Target, peptide methionine sulfoxide reductase MsrB from Pasteurella multocida: MKKREDMTEMQVHVCLNQGTEYPFTGKLLDQQKKGLYRCVVCHSPLFVSDTKFDAGCGWPSFFQAISPEAIRYLDDYTLSRPRTEIRCGQCDAHLGHVFEDGPPPTGLRYCVNSVSMAFEDSETGELIEG

Starting antibody Fv: VH: QVQLVQSGAEVKKPGASVKVSCKASGYDFTGGSMNWMRQAPGQGLEWMGWIRLYDGKTTYADKFQGRVTFTLDTSISTAYMELSRLRSDDTAVYYCARKLPPSPDGRTGVIWGQGTLVTVSS VL: DVVMTQSPLSLPVTLGQPASISCRSSQSLVLYGFNGFLHWYLQKPGQSPQLLIYEASRRASGVPDRFSGSGSGTDFTLKISRVEAEDVGVYYCMQTMEVPSTFGQGTKLEIK

The predicted pose of the binder on its target:
């Protein structure tokens, strides 16, 4: 079973049911400390803080995933324009979408629901769920 | 209980092909990647590549490109590695391996198949 | 390809004594501040490899706390605080930052 026993309703809505948190509400949106963004469901590494940037869009944004296998990419036709859905490559939890309007060096913007991630502080090792 | 069970040992002549199976039980065969490694007798480990379980996309180490093919049969939770144009230096134990979901203590594991000895001799 | 160099290649140890294995990579294994591309495996005699340490310093599930990993960049160390008979085998470091993933040559730990 993909579901953790102790997932919140918002985590279930987003990670298992492909929901989207409201913009500007996520705990990790304004996270500026050095560290690692892990999948909230399976704790696999997804993004490092060095690739995080302020896109002004209301969701945590990254210009690069930690590795090619970290992210699964799927076509998403649920809106009038096609999008590319991103999921955790290990456990298939829904994360958000990736767009091609991001900054150098990749030109990519991974737009990720805060509740789909847990932030690990590189100095303290503390894990903070989004 | 999660297991990867590989097909039995094979003896082949140079120029032949071999197809090794890796059957998964006790877990969901839809996420992550299956890795393939080999180990020549008395030698270290060598990574051959991986196949993504959800879409079958492959990445091969350059030295095997053109000779190795990874495939899946998801209906029986089985991954395959086929190596063609075998040479005597392809004699090795071949392994499949994949990352496990975190245990309750938050730690990761990796499970390996038991290995398949492929012997290439004239 | 990233070359992983282990030392020593042979490590005889008295039971109960500490052991230390070095792994050096031919290029830095830090990518955008992340240092978790180095892993350690143990292959016991007649067995498949088993994961000991992942992301340079994290113990895998079921691994006793006498095993620890450290290091960053190009230099990594596996330590066993008190060697037990069950620790016999070949230890490999592995990098997963660059394709192809690569292993060190192995360090054979034996009880003398």
């Amino acid at each position: 079973m993909k579901k953790r026993e102790d997932m919140t309703e918002m985590q279930v809505h987003v990670c298992l049911n492909q929901g989207t948190e409201y913009p500007f509400t996520g705990k990790l949106l304004d996270q500026q400390k050095k560290g690692l963004y892990r999948c909230v469901v399976c704790h696999s590494p997804l993004f490092v803080s060095d690739t995080k940037f302020d896109a002004g869009c209301g969701w945590p944004s990254f210009f690069q995933a930690i590795s090619p296998e970290a992210i699964r990419y799927l076509d998403d036709y649920t809106l009038s324009r096609p999008r590319t859905e991103i999921r955790c490559g290990q456990c298939d939890a829904h994360l958000g979408h990736v767009f091609e309007d991001g900054p150098p060096p990749t030109g990519l913007r991974y737009c990720v629901n805060s509740v789909s991630m847990a932030f690990e502080d590189s100095e303290t090792g503390e894990l903070i769920e989004g | 209980q999660v297991q990867l069970v590989q097909s039995g040992a094979e003896v082949k002549k140079p120029g032949a092909s071999v197809k090794v199976s890796c059957k998964a039980s006790g877990y969901d065969f839809t996420g992550g990647s299956m890795n393939w490694m080999r180990q020549a007798p008395g030698q270290g480990l060598e990574w051959m590549g991986w196949i993504r379980l959800y879409d079958g996309k492959t990445t091969y180490a350059d030295k095997f490109q053109g000779r190795v093919t990874f495939t899946l049969d998801t209906s029986i939770s089985t991954a395959y590695m086929e190596l063609s144009r075998l040479r005597s230096d392809d004699t090795a134990v071949y392994y499949c391996a994949r990352k496990l979901p975190p245990s309750p203590d938050g730690r990761t594991g990796v499970i390996w198949g038991q290995g398949t000895l492929v012997t290439v001799s004239s | 390809d990233v070359v992983m160099t282990q030392s020593p290649l042979s490590l005889p140890v008295t039971l109960g004594q500490p052991a230390s294995i070095s792994c050096r990579s031919s290029q830095s294994l830090v990518l955008y501040g992340f240092n978790g591309f180095l892993h350690w495996y143990l292959q016991k005699p007649g067995q498949s490899p088993q994961l000991l340490i992942y992301e340079a310093s994290r113990r895998a599930s079921g691994v006793p706390d006498r095993f620890s990993g450290s290091g960053s960049g190009t230099d990594f160390t596996l330590k066993i605080s008190r060697v037990e008979a069950e620790d016999v085998g070949v230890y490999y470091c592995m990098q997963t930052m660059e394709v192809p993933s690569t292993f060190g040559q192995g360090t054979k730990l034996e009880i003398k």

Residues are numbered sequentially along each chain, and binder residues are marked heavy or light. All structures, and all effects on binding, were computed rather than measured.

In the starting model, light Phe34 lay against a hydrophobic patch of target Leu36, Pro45, Val48 and Ile66, with light Tyr32 alongside. Light Glu55 and Arg58 formed salt bridges with target Arg38 and Glu120, respectively. The heavy chain met target Arg72 and the loop residues Cys42, Gly89 and Gln90.

## Round 1: heavy G32H

Heavy Gly32, in CDR-H1, shared a backbone hydrogen bond with target Gly89. Upon G32H, the complex was predicted to form about as readily, and the starting design was retained. The pose shifted, with histidine resting on target Cys42 and bonding through its backbone to Gln90. Lost contacts with target Asp50 and Thr51 may have offset these gains.

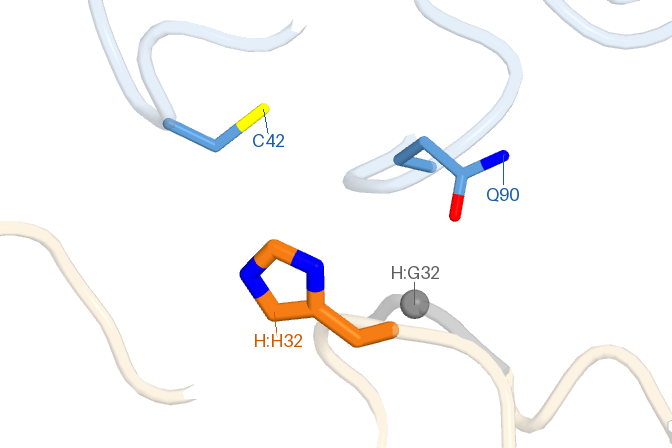
Heavy G32H near target Cys42 and Gln90, with the old binder laid onto the new pose (old side chain gray, new orange, target residues blue). The close-ups each come from a single predicted structure, whose polar contacts are dashed; a bond that most other predictions lack is treated as absent in the text.

## Round 2: light S101Y

Light Ser101, in CDR-L3, had no stable contact with the target. S101Y yielded a tighter predicted binder and was carried forward. Tyrosine hydrogen-bonded to target Glu69, probably spanning a gap too wide for serine. Heavy Arg52 and Tyr54 also gained contacts with target Arg72 and Cys91, respectively, while CDR-L1 lost hydrogen bonds.

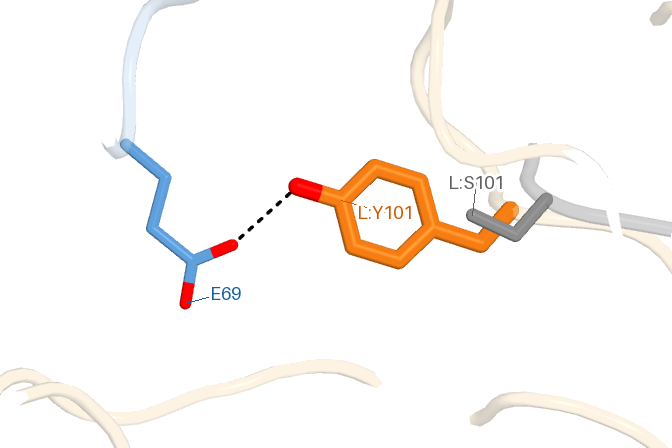
Light S101Y with target Glu69.

## Round 3: light L31V

Light Leu31, in CDR-L1, grazed target Val48, Gln64 and Ile66. L31V made for a worse predicted binder than the best design so far and was dropped. Valine brushed only Ile66, the pose shifted, and heavy Tyr54 left target Cys91. The shorter, beta-branched side chain may have supported its loop less well.

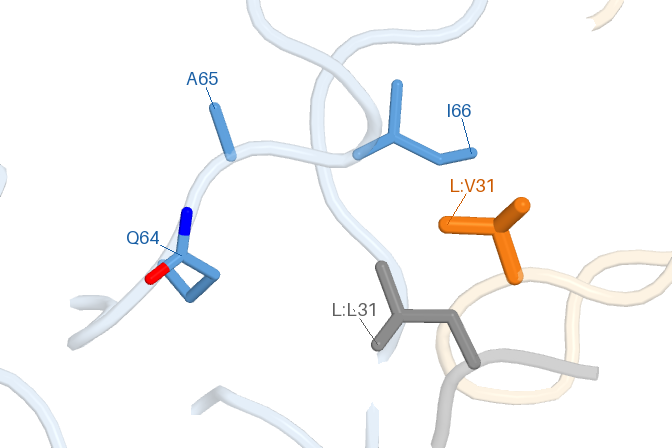
Light L31V with target Gln64, Ala65 and Ile66.

## Round 4: heavy G32S

The backbone of heavy Gly32 now bonded to that of target Gln90. The G32S variant was predicted to bind far worse and was dropped. It could not be placed reliably on the target, leaving the cause unclear. Simple crowding seemed unlikely, since the larger histidine had been tolerated in the starting design.

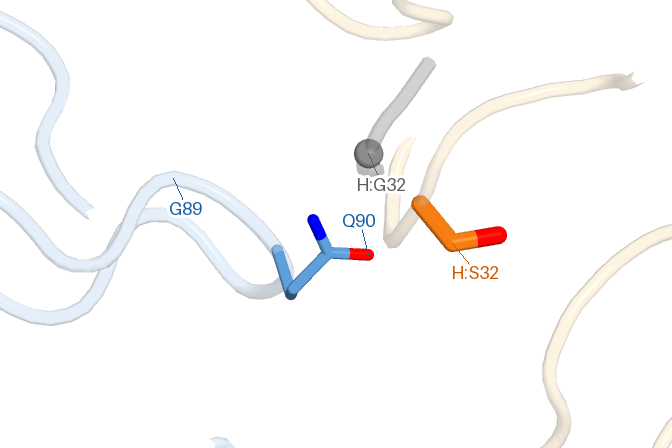
Heavy G32S with target Gly89 and Gln90.

## Round 5: light R58K

Light Arg58, in CDR-L2, paired with target Glu120 while lying near the like-charged target Arg38. For the R58K variant, predicted affinity stayed about level, and arginine was retained. Lysine reproduced both relationships, suggesting that either positive side chain could serve.

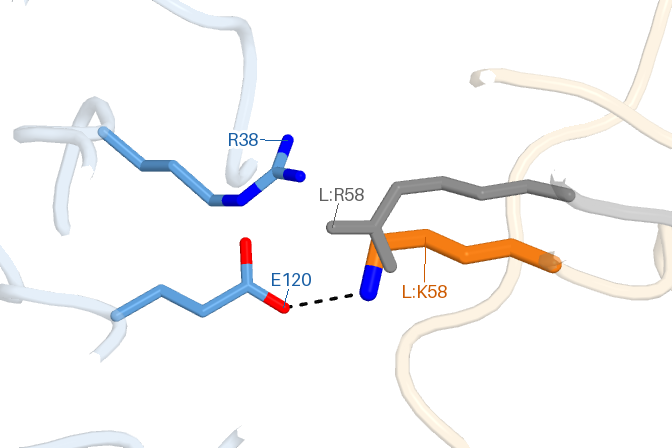
Light R58K with target Arg38 and Glu120.

## Round 6: light L31R

Light Leu31 sat at the fringe of target Val48, Gln64 and Ile66. Upon L31R, the modelled complex formed about as readily, and leucine stayed. Arginine skimmed target Ile66, Ser67 and Pro68. Like leucine, it is longer than valine and unbranched at the beta carbon, which may explain why it was tolerated.

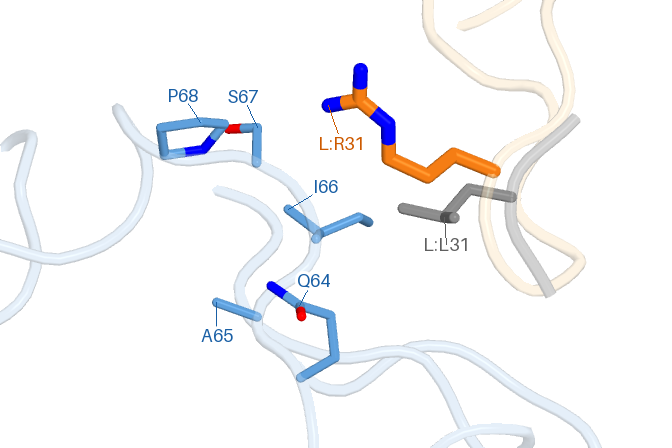
Light L31R with target Gln64 through Pro68.

## Round 7: light E55L

Light Glu55, in CDR-L2, formed the salt bridge with target Arg38. E55L yielded a far looser predicted binder and was discarded. No dependable pose emerged. Leucine approximates glutamate in size but carries no charge, so loss of the ion pair was the likely cause.

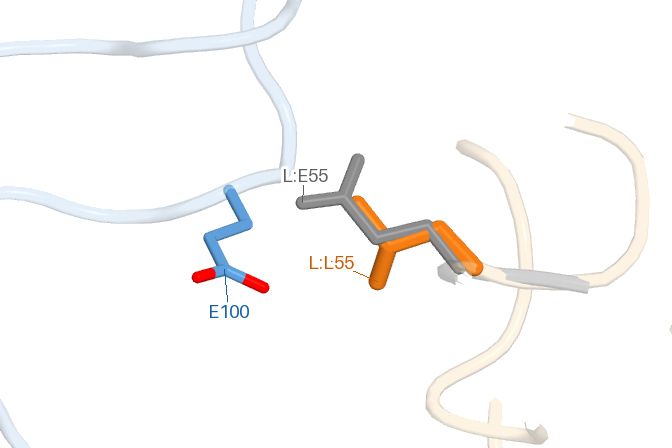
Light E55L with target Glu100, the old binder laid onto the new pose.

## Round 8: heavy Y27K

Heavy Tyr27, in CDR-H1, made glancing contact with target Lys2. Y27K made for a worse binder in the prediction and was not kept. The new lysine found no steady partner, and contacts from heavy Arg52 to target Arg72 and heavy Tyr54 to target Cys91 disappeared. Repulsion from target Lys2 or loss of aromatic support for the loop may have contributed.

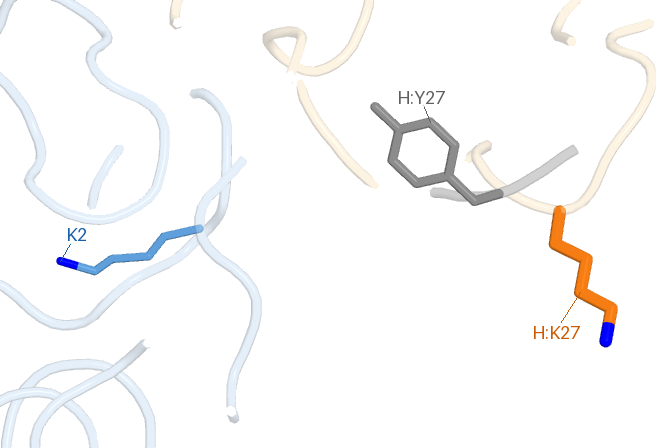
Heavy Y27K with target Lys2.

## Round 9: heavy G32S and R52S

Heavy Gly32 bonded to the backbone of target Gln90, and heavy Arg52, in CDR-H2, lay against target Arg72. The G32S/R52S variant showed no clear predicted gain or loss and was not adopted. Heavy Ser32 kept the backbone bond and added packing and another hydrogen bond to Gln90, while heavy Ser52 scarcely reached Arg72. Compared with round 4, R52S appeared to offset the penalty of G32S, perhaps by giving the loops room to adjust.

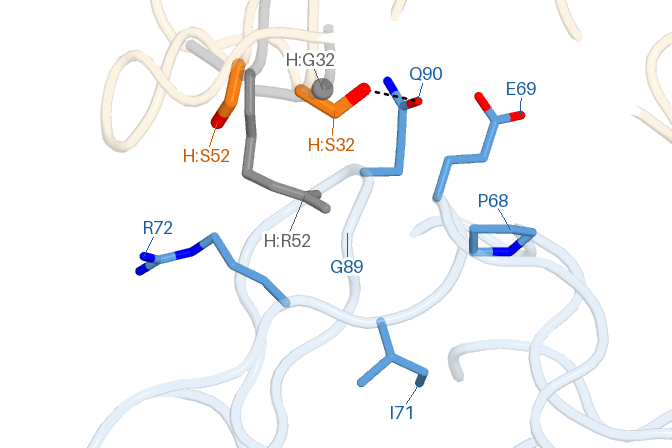
Heavy G32S and R52S with target residues including Glu69, Arg72, Gly89 and Gln90.

## Round 10: heavy L100Y and light E55A

Heavy Leu100, in CDR-H3, had no consistent target contact, whereas light Glu55 paired with target Arg38. With L100Y and E55A together, predicted affinity fell steeply, and both were dropped. The binder's placement was uncertain. Loss of the salt bridge would fit round 7, but the two substitutions' effects could not be separated.

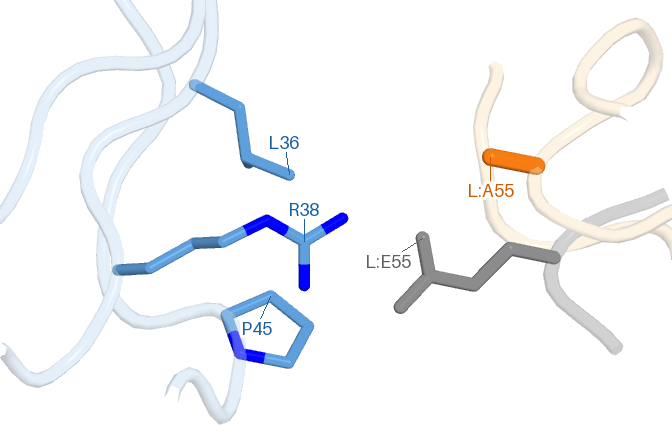
Light E55A with target Leu36, Arg38 and Pro45.

## Round 11: light F34Y

Light Phe34, in CDR-L1, covered target Leu36, Val48 and Ile66. Upon F34Y, the complex was predicted to form more readily, and the substitution was carried forward. Tyrosine covered the same residues with no new hydrogen bond to the target, so the contacts did not explain the gain. Its hydroxyl may have suited the patch's exposed edge.

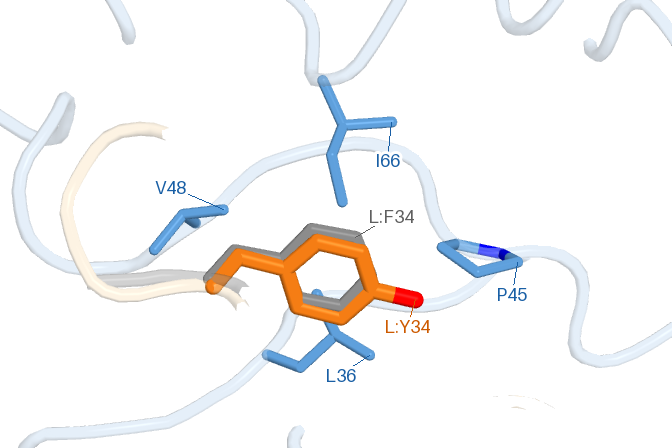
Light F34Y with target Leu36, Pro45, Val48 and Ile66.

## Round 12: heavy W50H and R52E

In CDR-H2, heavy Trp50 rested on target Glu69 and heavy Arg52 on target Arg72. Together, W50H and R52E yielded a slightly tighter predicted binder, and both were kept. Heavy His50 still met Glu69, which heavy Glu52 only grazed, and heavy Gly32 gained a backbone bond to target Gly89. Removing a positive charge beside Arg72 may have helped, although no salt bridge formed there and neither substitution was tested alone.

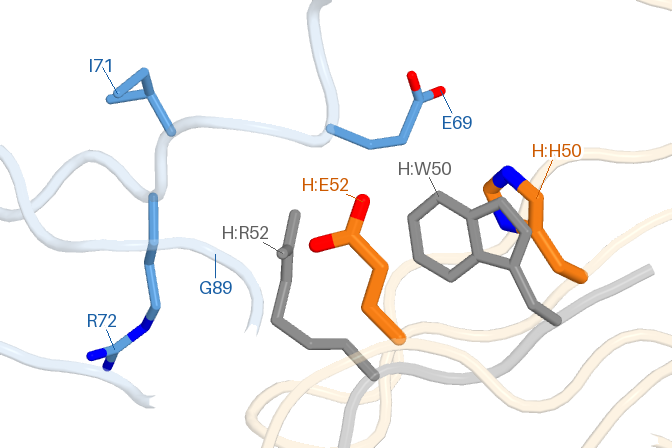
Heavy W50H and R52E with target Glu69, Ile71, Arg72 and Gly89.

## Round 13: light R58K

Light Arg58 still paired with target Glu120 near target Arg38. In this background, R58K made for an essentially unchanged predicted binder and was not adopted. Lysine preserved the salt bridge, again suggesting that charge mattered more than shape.

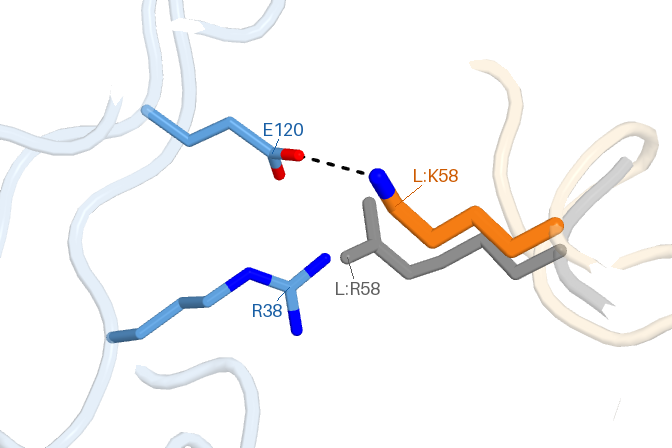
Light R58K with target Arg38 and Glu120.

## Round 14: light Y34F

Light Tyr34 lay on target Leu36, Val48 and Ile66. The Y34F reversion was predicted to bind worse and was dropped. Phenylalanine kept those contacts and even added target Pro45. The result agreed with round 11 in favoring the hydroxyl, for reasons the contacts did not reveal.

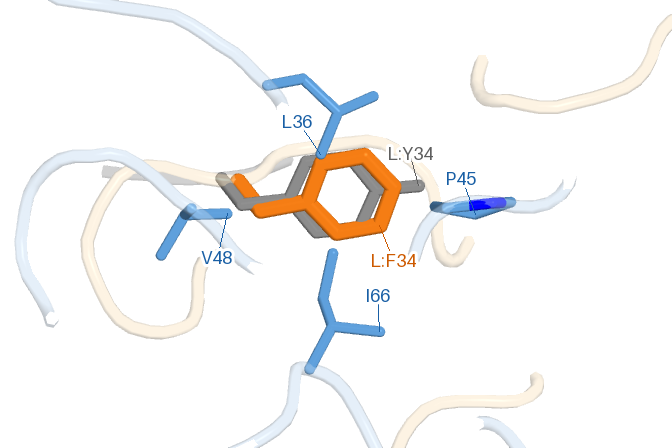
Light Y34F with target Leu36, Pro45, Val48 and Ile66.

## Round 15: light E55W

Light Glu55 remained paired with target Arg38. For the E55W variant, computed affinity fell far below that of the best design so far, and glutamate was retained. The binder took a different pose, with tryptophan against target Ser44 and Gln90. A bulky, neutral ring presumably could not replace the ion pair as an anchor.

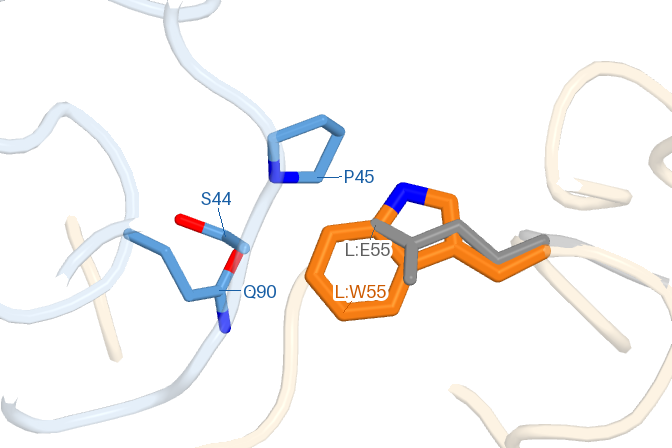
Light E55W with target Ser44, Pro45 and Gln90, the old binder laid onto the new pose.

## Final design

The best design overall carried light S101Y and F34Y with heavy W50H and R52E: VH: QVQLVQSGAEVKKPGASVKVSCKASGYDFTGGSMNWMRQAPGQGLEWMGHIELYDGKTTYADKFQGRVTFTLDTSISTAYMELSRLRSDDTAVYYCARKLPPSPDGRTGVIWGQGTLVTVSS VL: DVVMTQSPLSLPVTLGQPASISCRSSQSLVLYGYNGFLHWYLQKPGQSPQLLIYEASRRASGVPDRFSGSGSGTDFTLKISRVEAEDVGVYYCMQTMEVPYTFGQGTKLEIK

It was predicted to bind far better than the starting design, and its interface was modelled with moderate confidence.

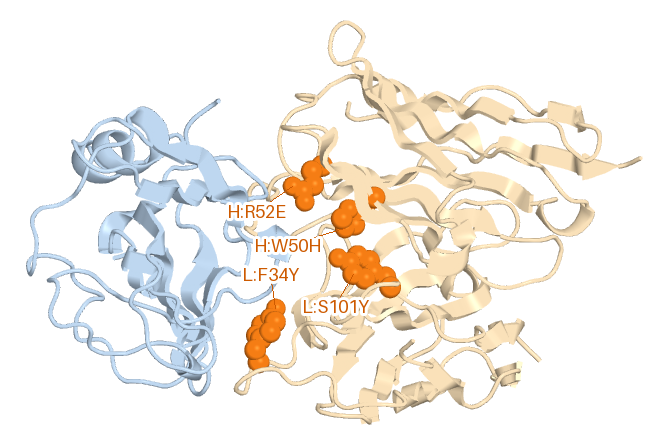
The final complex, with the target pale blue, the binder pale orange and side chains that differ from the start as orange spheres.

## What the predictions favored

The clearest preference was for glutamate at light 55, opposite target Arg38. Beside it, light 58 accepted arginine or lysine facing target Glu120. Tyrosine was favored over phenylalanine at light 34, on the hydrophobic patch, and over serine at light 101, although that residue's hydrogen bond to target Glu69 was not among the final model's steady contacts.

The heavy chain did slightly better with His50 and Glu52 together, and its Gly32 held the backbone of target Gly89 and Gln90. Several unvaried residues completed the interface: light Tyr32 on target Asp50, Thr51 and Phe63, heavy Tyr54 on target Arg72 and Asp92, heavy Lys99 on target Ser44 and Gln90, and heavy Pro102 on target Cys42.

The predictions disfavored nonpolar replacements for light Glu55, valine at light 31, lysine at heavy 27, and serine at heavy 32 while heavy Arg52 remained.